# Mutating a nanobody against PqqD

The target is coenzyme PQQ synthesis protein D (PqqD) from Clostridium collagenovorans.

Target sequence: MIQDVIWETKGLIKKIEVINMEIKLNKNIVYRYESKLFGGKTFIFNINDQKILLSDILAFDILRLIENEARSVEEIICTMNEKYKRDISDKIRVFISKMCSNQILIQN

Starting nanobody, numbered sequentially along its chain: EVQLVESGGGLVQAGGSLRLSCAASGRIFFIARMGWFRQAPGKERTFVARIVVFVGITYYADSVKGRFTISRDNAKNTVYLQMNSLKPEDTAIYYCAAEAFGSSGQLQQYWGQGTQVTVSS

Folding the sequences together gives this model.
């Protein structure tokens, strides 16, 4: 795809900016975790465009962490690494980037 | 193997009412949303109403707002379409649709076989 080259360049820039910025949940987003559905699924729904995104328990934990208060990417990473007792920073950065691209998460 | 069966169609006079039912059966692990589409003779299938089951939010085509109400019985995997103030233009085959997790472990779309609604003037 034409986006692959642009993504790598924007990925580096976006990674630096994402670490330094606070993010919050967009107003028109609802989400729900279904623990008994095939090992657990997080449904993320945008009321305005009616799109459903599917993710895992990490998505639920992050969305719950920020639903009432914007937080920096650094805070999210530190909190989740402590909760999961391992370094999952890259997974968190990929998730945040994807959610920002889909207008689920926005810059505060 | 999710199956949808519509019922409640028939012939009704303009201004009348009908209630359609759509029962989902089979190996259903989760229903994400259900809704109704319709197809008039010689025309394409069009959206009527939808309920996003896991959040309880409903959507309607402009042509039916205020006249049709979609609802769900959570205990029975069944959705209903209450159709009031029916017009001849509402004449169509009404299809139930669902997005659900069946045995595949993936969210898939399923369709019923349809129920005829005929509104006489």
């Amino acid at each position: 795809m034409i986006q692959d080259v642009i993504w790598e360049t924007k990925g580096l820039i976006k990674k630096i900016e994402v670490i330094n910025m606070e993010i919050k949940l967009n107003k028109n987003i609802v989400y729900r975790y279904e623990s008994k559905l095939f090992g657990g699924k997080t449904f993320i729904f945008n009321i305005n465009d009616q799109k459903i995104l599917l993710s895992d328990i990490l998505a639920f934990d992050i969305l719950r962490l920020i639903e009432n208060e914007a937080r920096s990417v650094e805070e999210i990473i530190c909190t989740m690494n402590e909760k999961y007792k391992r370094d999952i920073s890259d997974k968190i950065r990929v998730f945040i980037s994807k959610m920002c691209s889909n207008q689920i998460l926005i810059q505060n | 193997e999710v199956q949808l069966v519509e019922s409640g169609g028939g012939l009704v006079q303009a201004g009348g009412s009908l209630r359609l039912s759509c029962a989902a059966s089979g190996r259903i692990f989760f229903i994400a949303r259900m809704g109704w589409f319709r197809q008039a003779p010689g025309k394409e299938r069009t959206f009527v109403a939808r309920i996003v089951v896991f959040v309880g939010i409903t959507y309607y085509a402009d042509s039916v707002k205020g006249r049709f109400t979609i609802s769900r019985d959570n205990a029975k995997n069944t959705v209903y379409l209450q159709m009031n103030s029916l017009k001849p233009e509402d004449t169509a085959i009404y299809y139930c649709a669902a997005e659900a997790f069946g045995s595949s472990g993936q969210l898939q779309q399923y369709w019923g076989q349809g129920t005829q609604v005929t509104v006489s003037s």

All structures and binding changes here are computed by a model rather than measured.

## p.Phe30Leu, p.Arg50Leu, p.Phe54Met and p.Leu107Ile

The starting nanobody is the reference until a variant beats it. Its Phe30 (CDR1) rests on target Glu34, Leu37 and Phe43. In CDR2, Arg50 hydrogen-bonds to target Gln50, while Phe54 contacts target Arg32, Phe43, Phe45 and Ile52 and makes a backbone hydrogen bond to that arginine. Leu107 (CDR3) meets target Leu54. Is this variant a weaker or stronger partner?

Far weaker, the model predicts. No reliable arrangement emerges, so no single mutation can be blamed.

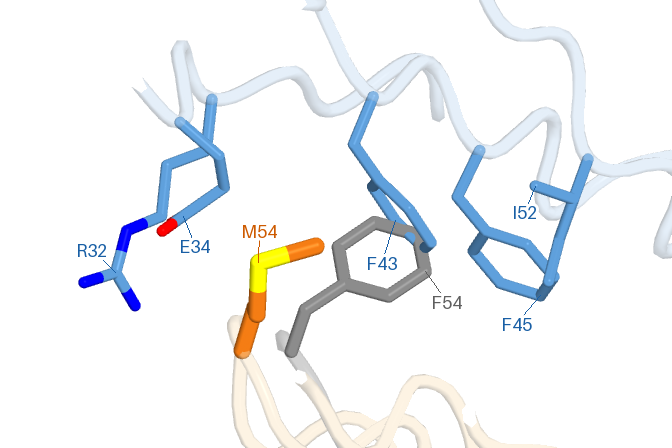
p.Phe54Met beside target Arg32, Phe43 and Phe45, with the old side chain gray, the new orange and the target blue. Only one of the repeated predictions is pictured each time, with dashes for its possible hydrogen bonds; the description keeps to bonds found in a majority of the models.

## p.Phe29Ile, p.Phe30Ala and p.Tyr59His

Binder Phe29 touches target Phe38, next to Phe30's patch. Tyr59 (CDR2) lies against target Phe45 and Gln50 and hydrogen-bonds to the backbone of Ile47. What outcome would you anticipate from replacing all three?

A steep decline in predicted binding. The placement is uncertain, though shrinking several aromatic side chains together may remove too much nonpolar surface.

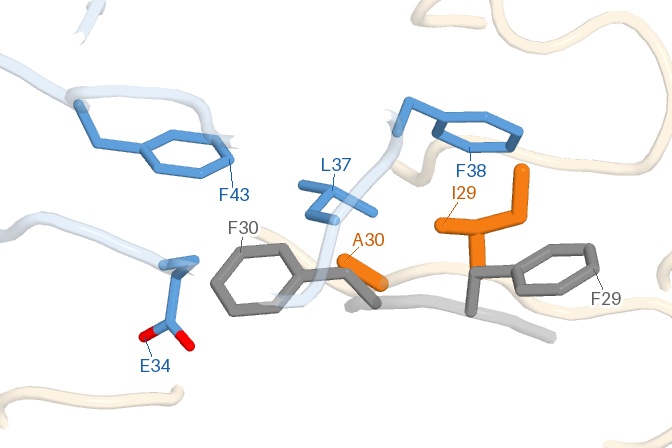
p.Phe30Ala and p.Phe29Ile near target Leu37, Phe38 and Phe43, overlaid on the reference pose.

## p.Ile28Thr, p.Phe30Asp and p.Phe54Glu

Binder Ile28 has no lasting contact, while Phe30 and Phe54 share target Phe43. How would you characterise binding after these mutations?

Severely impaired, by prediction, with no dependable structure. Acidic groups are costly to bury and may suit this greasy surface poorly.

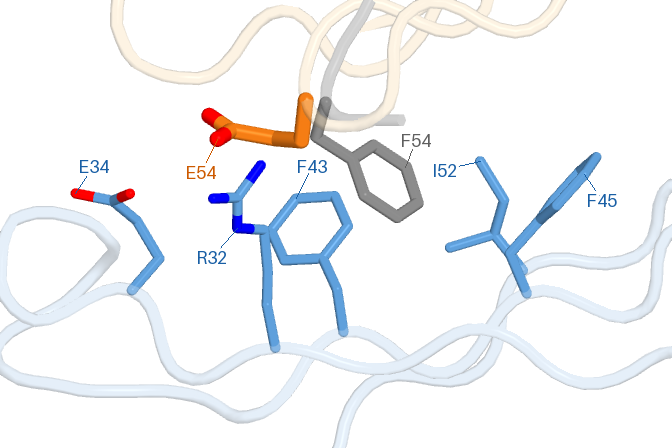
p.Phe54Glu with target Arg32, Glu34, Phe43 and Phe45.

## p.Phe30Thr, p.Ala32Glu, p.Arg33Leu and p.Phe101Asn

Alongside Phe30, binder Ala32 grazes target Phe43 and Ile52. Arg33 touches that isoleucine and hydrogen-bonds to the backbone of target Gln50. Phe101 (CDR3) sits among target Leu37, Phe38, Lys41, Phe43 and Leu54. Is there any binding penalty?

Yes, a heavy predicted one. The model finds no convincing complex; losing the well-surrounded Phe101 ring is one possible cause.

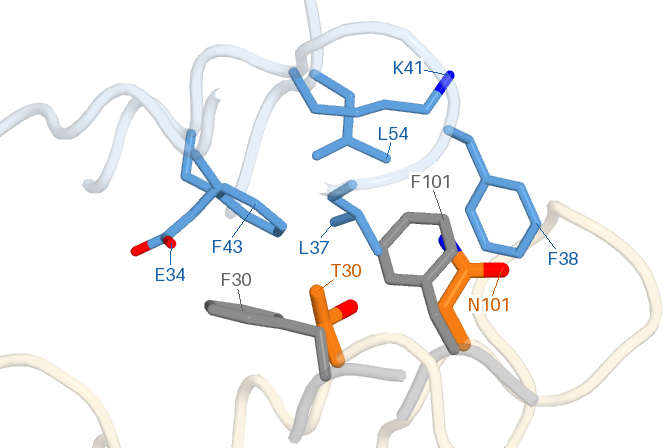
p.Phe101Asn and p.Phe30Thr near target Leu37, Phe38 and Phe43, overlaid on the reference pose.

## p.Phe30Leu, p.Arg33Lys, p.Val52Ile and p.Gly105Glu

Binder Phe30 and Arg33 have the contacts above, Val52 (CDR2) touches target Phe45, and Gly105 (CDR3) skims target Phe38. Do these mutations weaken or strengthen binding?

They weaken it in the model. Binder Lys33 and Ile52 preserve the old contacts, Leu30 loses target Glu34, and Glu105 meets target Phe38 and forms a salt bridge with Lys41. However, Phe101 leaves that lysine and Leu107 leaves target Leu54, so the salt bridge may not repay the disturbed packing.

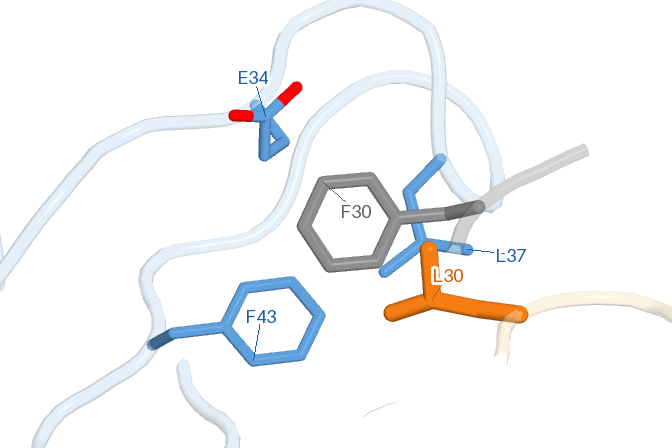
p.Phe30Leu with target Glu34, Leu37 and Phe43.

## p.Ala32Phe

Binder Ala32 only just reaches target Phe43 and Ile52. Does a ring here make a weaker or stronger partner?

Apparently neither, as computed, so the reference stays. Phe32 contacts target Phe43, Phe45 and Ile52, but binder Arg33 and Phe54 both lose that isoleucine. The ring seems to gain at its neighbours' expense.

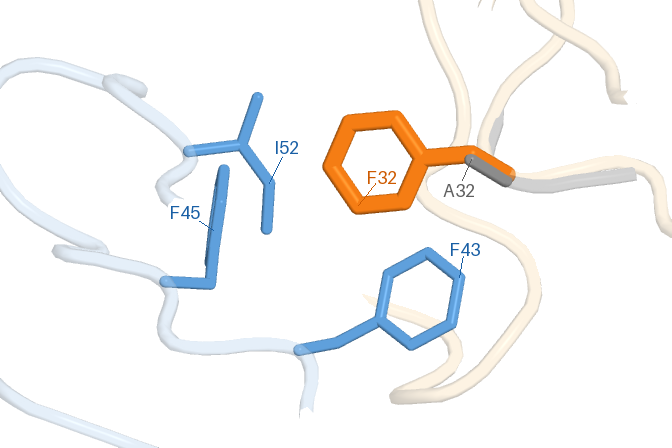
p.Ala32Phe with target Phe43, Phe45 and Ile52.

## p.Phe54Leu

Binder Phe54 spans target Arg32, Phe43, Phe45 and Ile52. If you tried leucine, what would you anticipate?

A large decline in predicted binding. The leucine still touches target Arg32 and Phe43 but loses Phe45, Ile52 and the backbone hydrogen bond. With these neighbours, it probably covers too little of the target's strands.

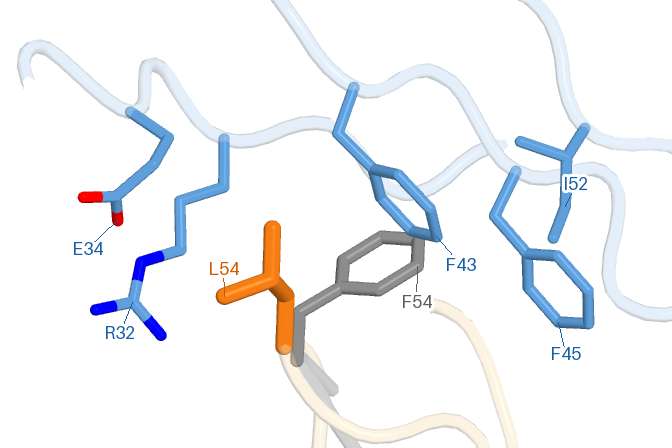
p.Phe54Leu with target Arg32, Phe43, Phe45 and Ile52.

## p.Phe54Met, p.Tyr59Arg, p.Phe101Tyr and p.Gly105Leu

Binder Phe54 and Tyr59 share target Phe45, while Phe101 touches target Phe38 and Gly105 skims it. How would you characterise this variant's binding?

Greatly impaired, the model says. Without a trustworthy structure, the effects of the individual mutations remain unknown.

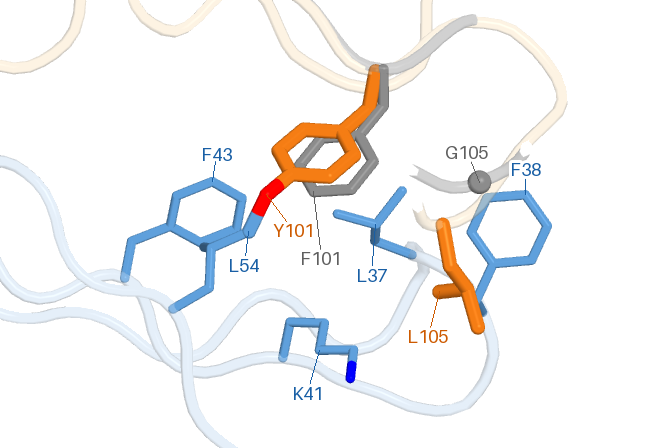
p.Phe101Tyr and p.Gly105Leu with target Leu37, Phe38, Lys41 and Leu54.

## p.Phe30Asn

Binder Phe30 lies against target Glu34, Leu37 and Phe43. Is there any penalty for a small polar amide here?

None; the prediction is a bonus, and this variant becomes the reference. Asn30 merely brushes target Leu37 and Phe38. Binder Phe54 shifts from target Arg32 and Phe45 toward Glu34, Val52 gains target Phe43, and Phe29 swaps target Phe38 for Lys36. Removing the ring may let CDR2 settle differently, although the contacts do not clearly explain the gain.

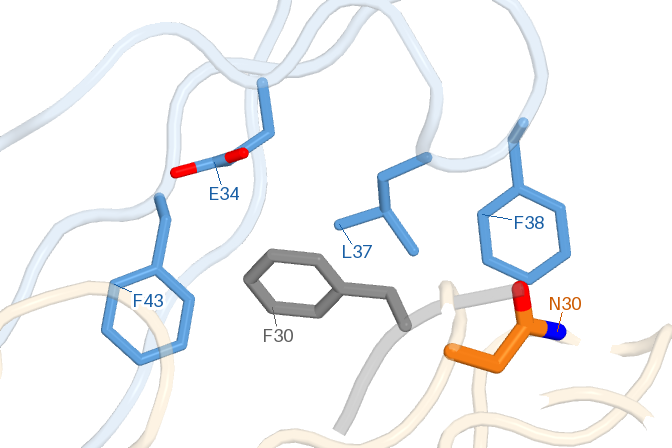
p.Phe30Asn with target Glu34, Leu37, Phe38 and Phe43.

## p.Phe54Leu, p.Tyr59Ala, p.Gly102Pro and p.Ser103Ala

Binder Phe54 now contacts target Glu34, Leu37 and Phe43. Tyr59 still holds target Phe45, Ile47 and Gln50, and Gly102 and Ser103 (CDR3) graze target Phe38. Does this set weaken or strengthen binding?

It sharply weakens predicted binding and leaves the placement unresolved. Alanine cannot supply Tyr59's ring or hydroxyl, and proline may strain CDR3.

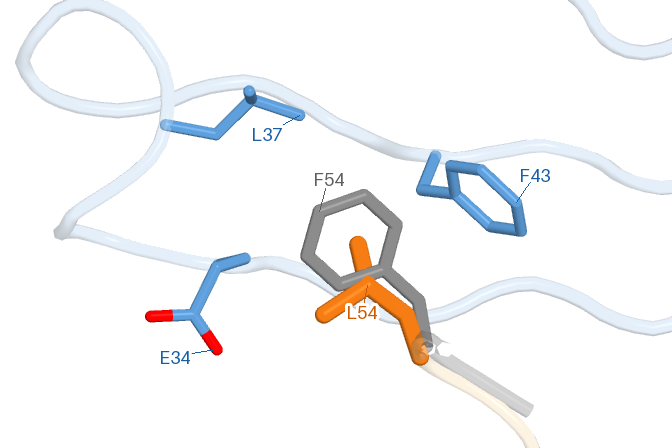
p.Phe54Leu with target Glu34, Leu37 and Phe43.

## p.Ala32Phe with Asn30 present

Binder Ala32 still lightly touches target Phe43 and Ile52. Is the phenylalanine variant a weaker or stronger partner in this setting?

Weaker, it appears from the model. Phe32 reaches only target Ile52, which binder Arg33 loses. The ring's value seems to depend on its surroundings.

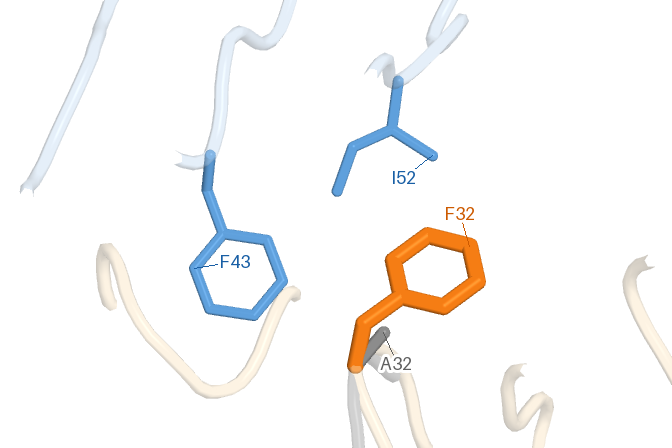
p.Ala32Phe with target Phe43 and Ile52.

## p.Asn30Phe, p.Leu107Arg and p.Gln109Asp

Binder Asn30 brushes target Leu37 and Phe38, Leu107 skims target Ile52, and Gln109 (CDR3) has no stable contact. What would you anticipate?

A large predicted decline. The nanobody shifts, with Phe30 back on target Leu37 and Phe43, and Phe54 back on target Phe45 and Ile52. Neither new charge finds a lasting partner. Undoing the earlier gain probably contributes.

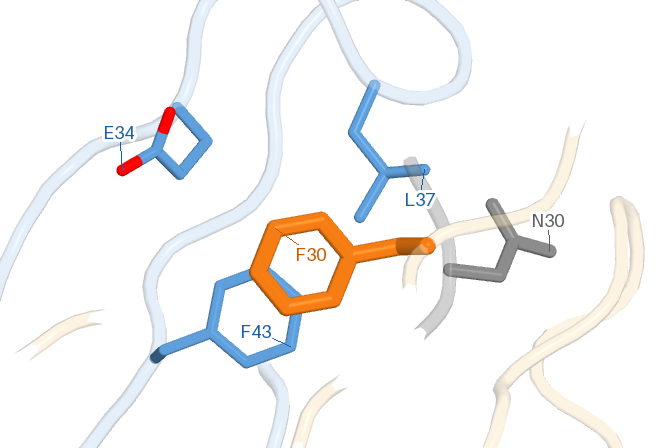
p.Asn30Phe with target Glu34, Leu37 and Phe43, the old binder overlaid on the new pose.

## p.Ala32Phe, p.Phe54Leu, p.Val55Phe and p.Gly102Asn

Binder Ala32 grazes target Phe43 and Ile52, and Gly102 grazes target Phe38. Phe54 contacts target Glu34, Leu37 and Phe43, while its CDR2 neighbour Val55 touches target Val30 and Phe43. How would you characterise the outcome?

Improved binding, by prediction, and all four mutations enter the reference. Phe55 spreads across target Val30, Tyr31, Arg32, Phe43 and Phe45. Binder Leu54 contacts target Arg32, Glu34 and Phe43, with a backbone hydrogen bond to the arginine. Phe32 meets target Phe45 and Ile52, and Asn102 stays peripheral.

Two of these mutations fared poorly alone. Moving the ring from position 54 to 55 may make leucine sufficient, but no mutation can be credited separately.

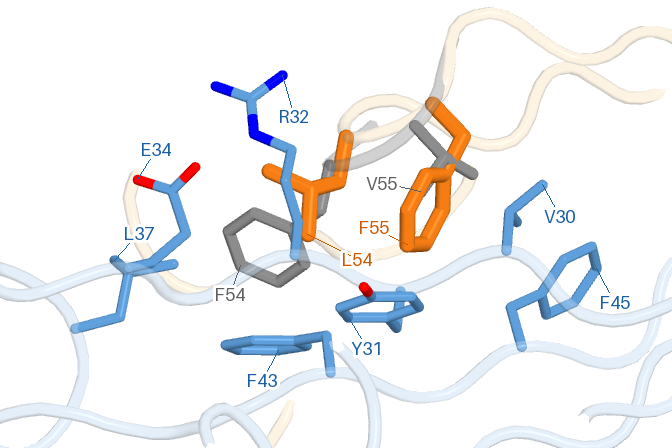
p.Val55Phe and p.Phe54Leu with target Val30, Tyr31, Arg32, Phe43 and Phe45.

## p.Phe55Leu

Binder Phe55 covers the strand surface from target Val30 to Phe45. Does leucine bring any penalty?

Yes, a large one in the model. Leu55 loses target Tyr31 and Phe43, and binder Leu54 stops nestling against target Arg32. A broad, flat ring apparently fills this site better and supports its neighbour.

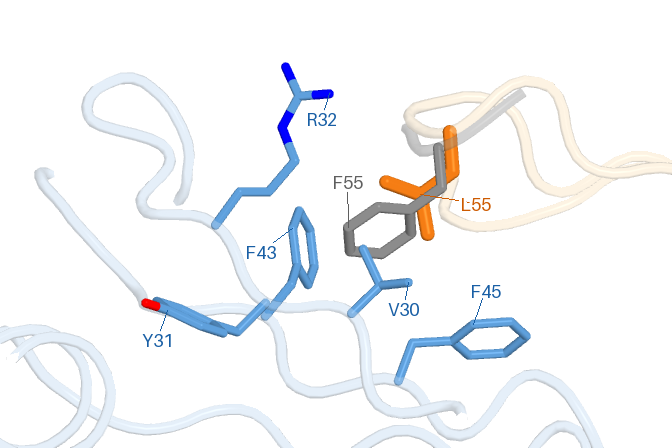
p.Phe55Leu with target Val30, Tyr31, Arg32, Phe43 and Phe45.

## p.Leu54Ile, p.Phe101Tyr and p.Leu107Asp

Binder Leu54 contacts target Arg32, Glu34 and Phe43. Phe101 touches target Phe38, Phe43, Ile52 and Leu54, and Leu107 skims that isoleucine. Do these mutations weaken or strengthen binding?

They weaken predicted binding. Ile54 keeps the backbone hydrogen bond but otherwise touches only target Phe43. Tyr101 loses target Phe38, Asp107 finds no partner, and binder Phe32 leaves target Phe45. Even similar side chains seem to loosen this fit.

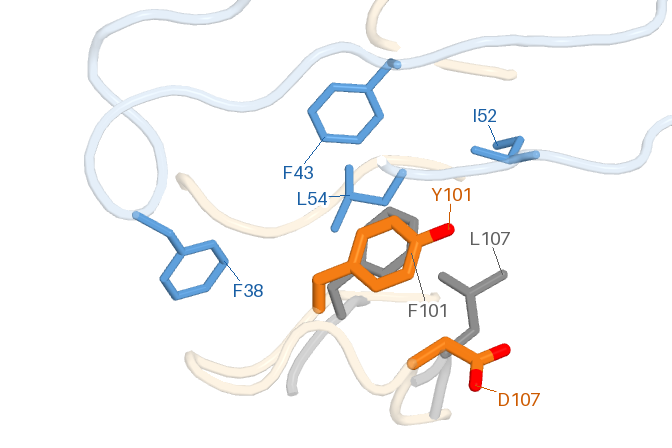
p.Phe101Tyr and p.Leu107Asp with target Phe38, Phe43, Ile52 and Leu54.

## p.Asn30Asp, p.Phe32Tyr, p.Phe55Tyr and p.Phe101Tyr

Binder Asn30 now rests on target Phe38, while Phe32, Phe55 and Phe101 cover the patch around target Phe43, Phe45 and Ile52. Is this variant a weaker or stronger partner?

Much weaker, it appears, and the model cannot place it reliably. Burying added hydroxyls and a charge without partners could be the cost.

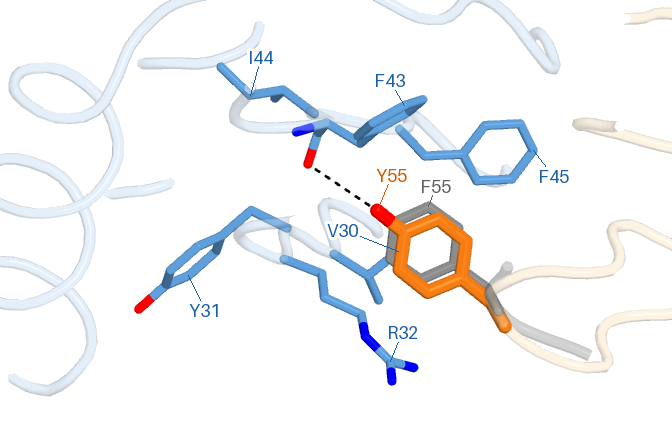
p.Phe55Tyr with target Val30, Tyr31, Arg32, Phe43 and Phe45.

## p.Leu107Val

Binder Leu107 makes only glancing contact with target Ile52. What would you anticipate from valine?

A decline in predicted binding. Val107 touches target Ile2, while binder Phe32 loses target Phe45 and binder Leu54 loosens against target Arg32. The leucine may help position the nanobody indirectly.

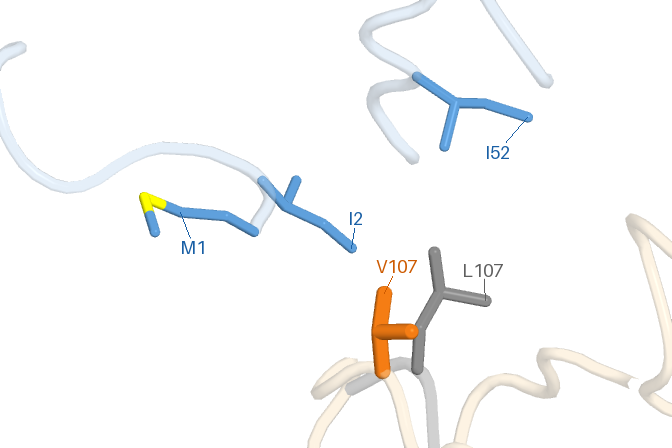
p.Leu107Val with target Met1, Ile2 and Ile52.

## p.Arg33Phe, p.Ser103Asp and p.Gly105Leu

Binder Arg33 hydrogen-bonds to the backbone of target Gln50, while Ser103 and Gly105 now have no lasting contacts. How would you characterise the outcome?

Improved, the model predicts, and this variant becomes the reference. Phe33 trades the hydrogen bond for contact with target Phe45, Leu105 reaches target Phe38 and Leu54, and binder Phe32 gains target Phe43. Asp103 stays clear of the target. Wider nonpolar coverage is the likely reason, though the contributions cannot be separated.

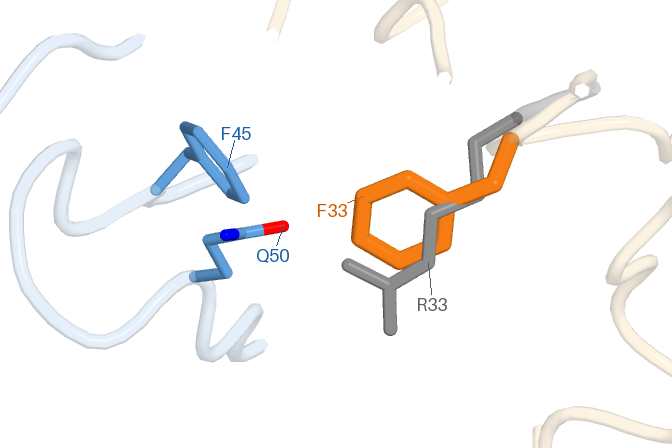
p.Arg33Phe with target Phe45 and Gln50.

## p.Phe55Trp, p.Ile57Leu, p.Tyr59Thr and p.Leu105Trp

Binder Phe55 fills its strand site, and Ile57 (CDR2) touches target Phe45 and Ile47. Tyr59 holds those residues and Gln50, while Leu105 meets target Phe38 and Leu54. Is there any penalty?

Yes, a large predicted one. Trp55 hydrogen-bonds to target Glu34 but loses Tyr31, Leu57 keeps the old contacts, and Trp105 adds target Lys41. Thr59 only grazes target Gln50, giving up Phe45 and the hydrogen bond to Ile47. That loss, or crowding by the tryptophans, may outweigh the gains.

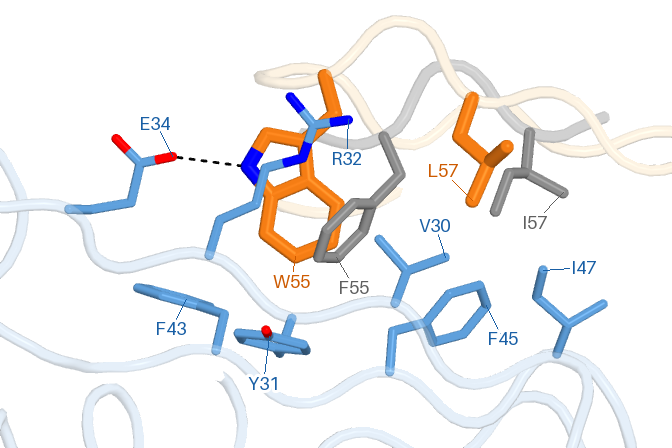
p.Phe55Trp and p.Ile57Leu with target Tyr31, Glu34, Phe45 and Ile47.

## What the predictions favor

The best design carries p.Phe30Asn, p.Ala32Phe, p.Arg33Phe, p.Phe54Leu, p.Val55Phe, p.Gly102Asn, p.Ser103Asp and p.Gly105Leu. Its predicted binding is far better than the starting nanobody's, with a confidently modelled interface.

Final sequence: EVQLVESGGGLVQAGGSLRLSCAASGRIFNIFFMGWFRQAPGKERTFVARIVVLFGITYYADSVKGRFTISRDNAKNTVYLQMNSLKPEDTAIYYCAAEAFNDSLQLQQYWGQGTQVTVSS

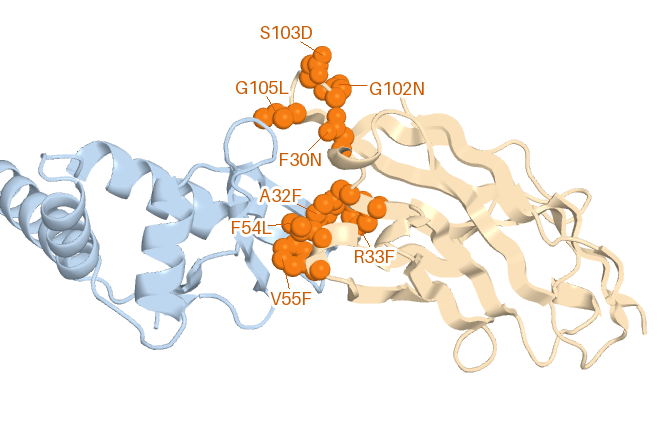
The final complex, with the target pale blue, the binder pale orange and side chains that differ from the start as orange spheres.

The predictions favor close nonpolar coverage of the target's strands around Phe43, Phe45 and Ile52. Binder phenylalanines at 32, 33, 55 and 101 supply it, with the clearest evidence at 55. Binder Val52 and Ile57 add aliphatic contact with target Phe45, and Leu105 extends the cover to target Phe38 and Leu54.

Hydrogen bonds flank this patch, from binder Tyr59 to the backbone of target Ile47 and from the backbone of binder Leu54 to target Arg32. Leucine at binder position 54 is favored only in the company of Phe55. Asparagine is preferred to phenylalanine at binder position 30, and leucine to valine at 107.

The model argues against shrinking Phe55 and, less directly, against replacing Tyr59 or Phe101 or adding charges and hydroxyls to the nonpolar patch. A new salt bridge or hydrogen bond does not rescue a variant that loses packing elsewhere.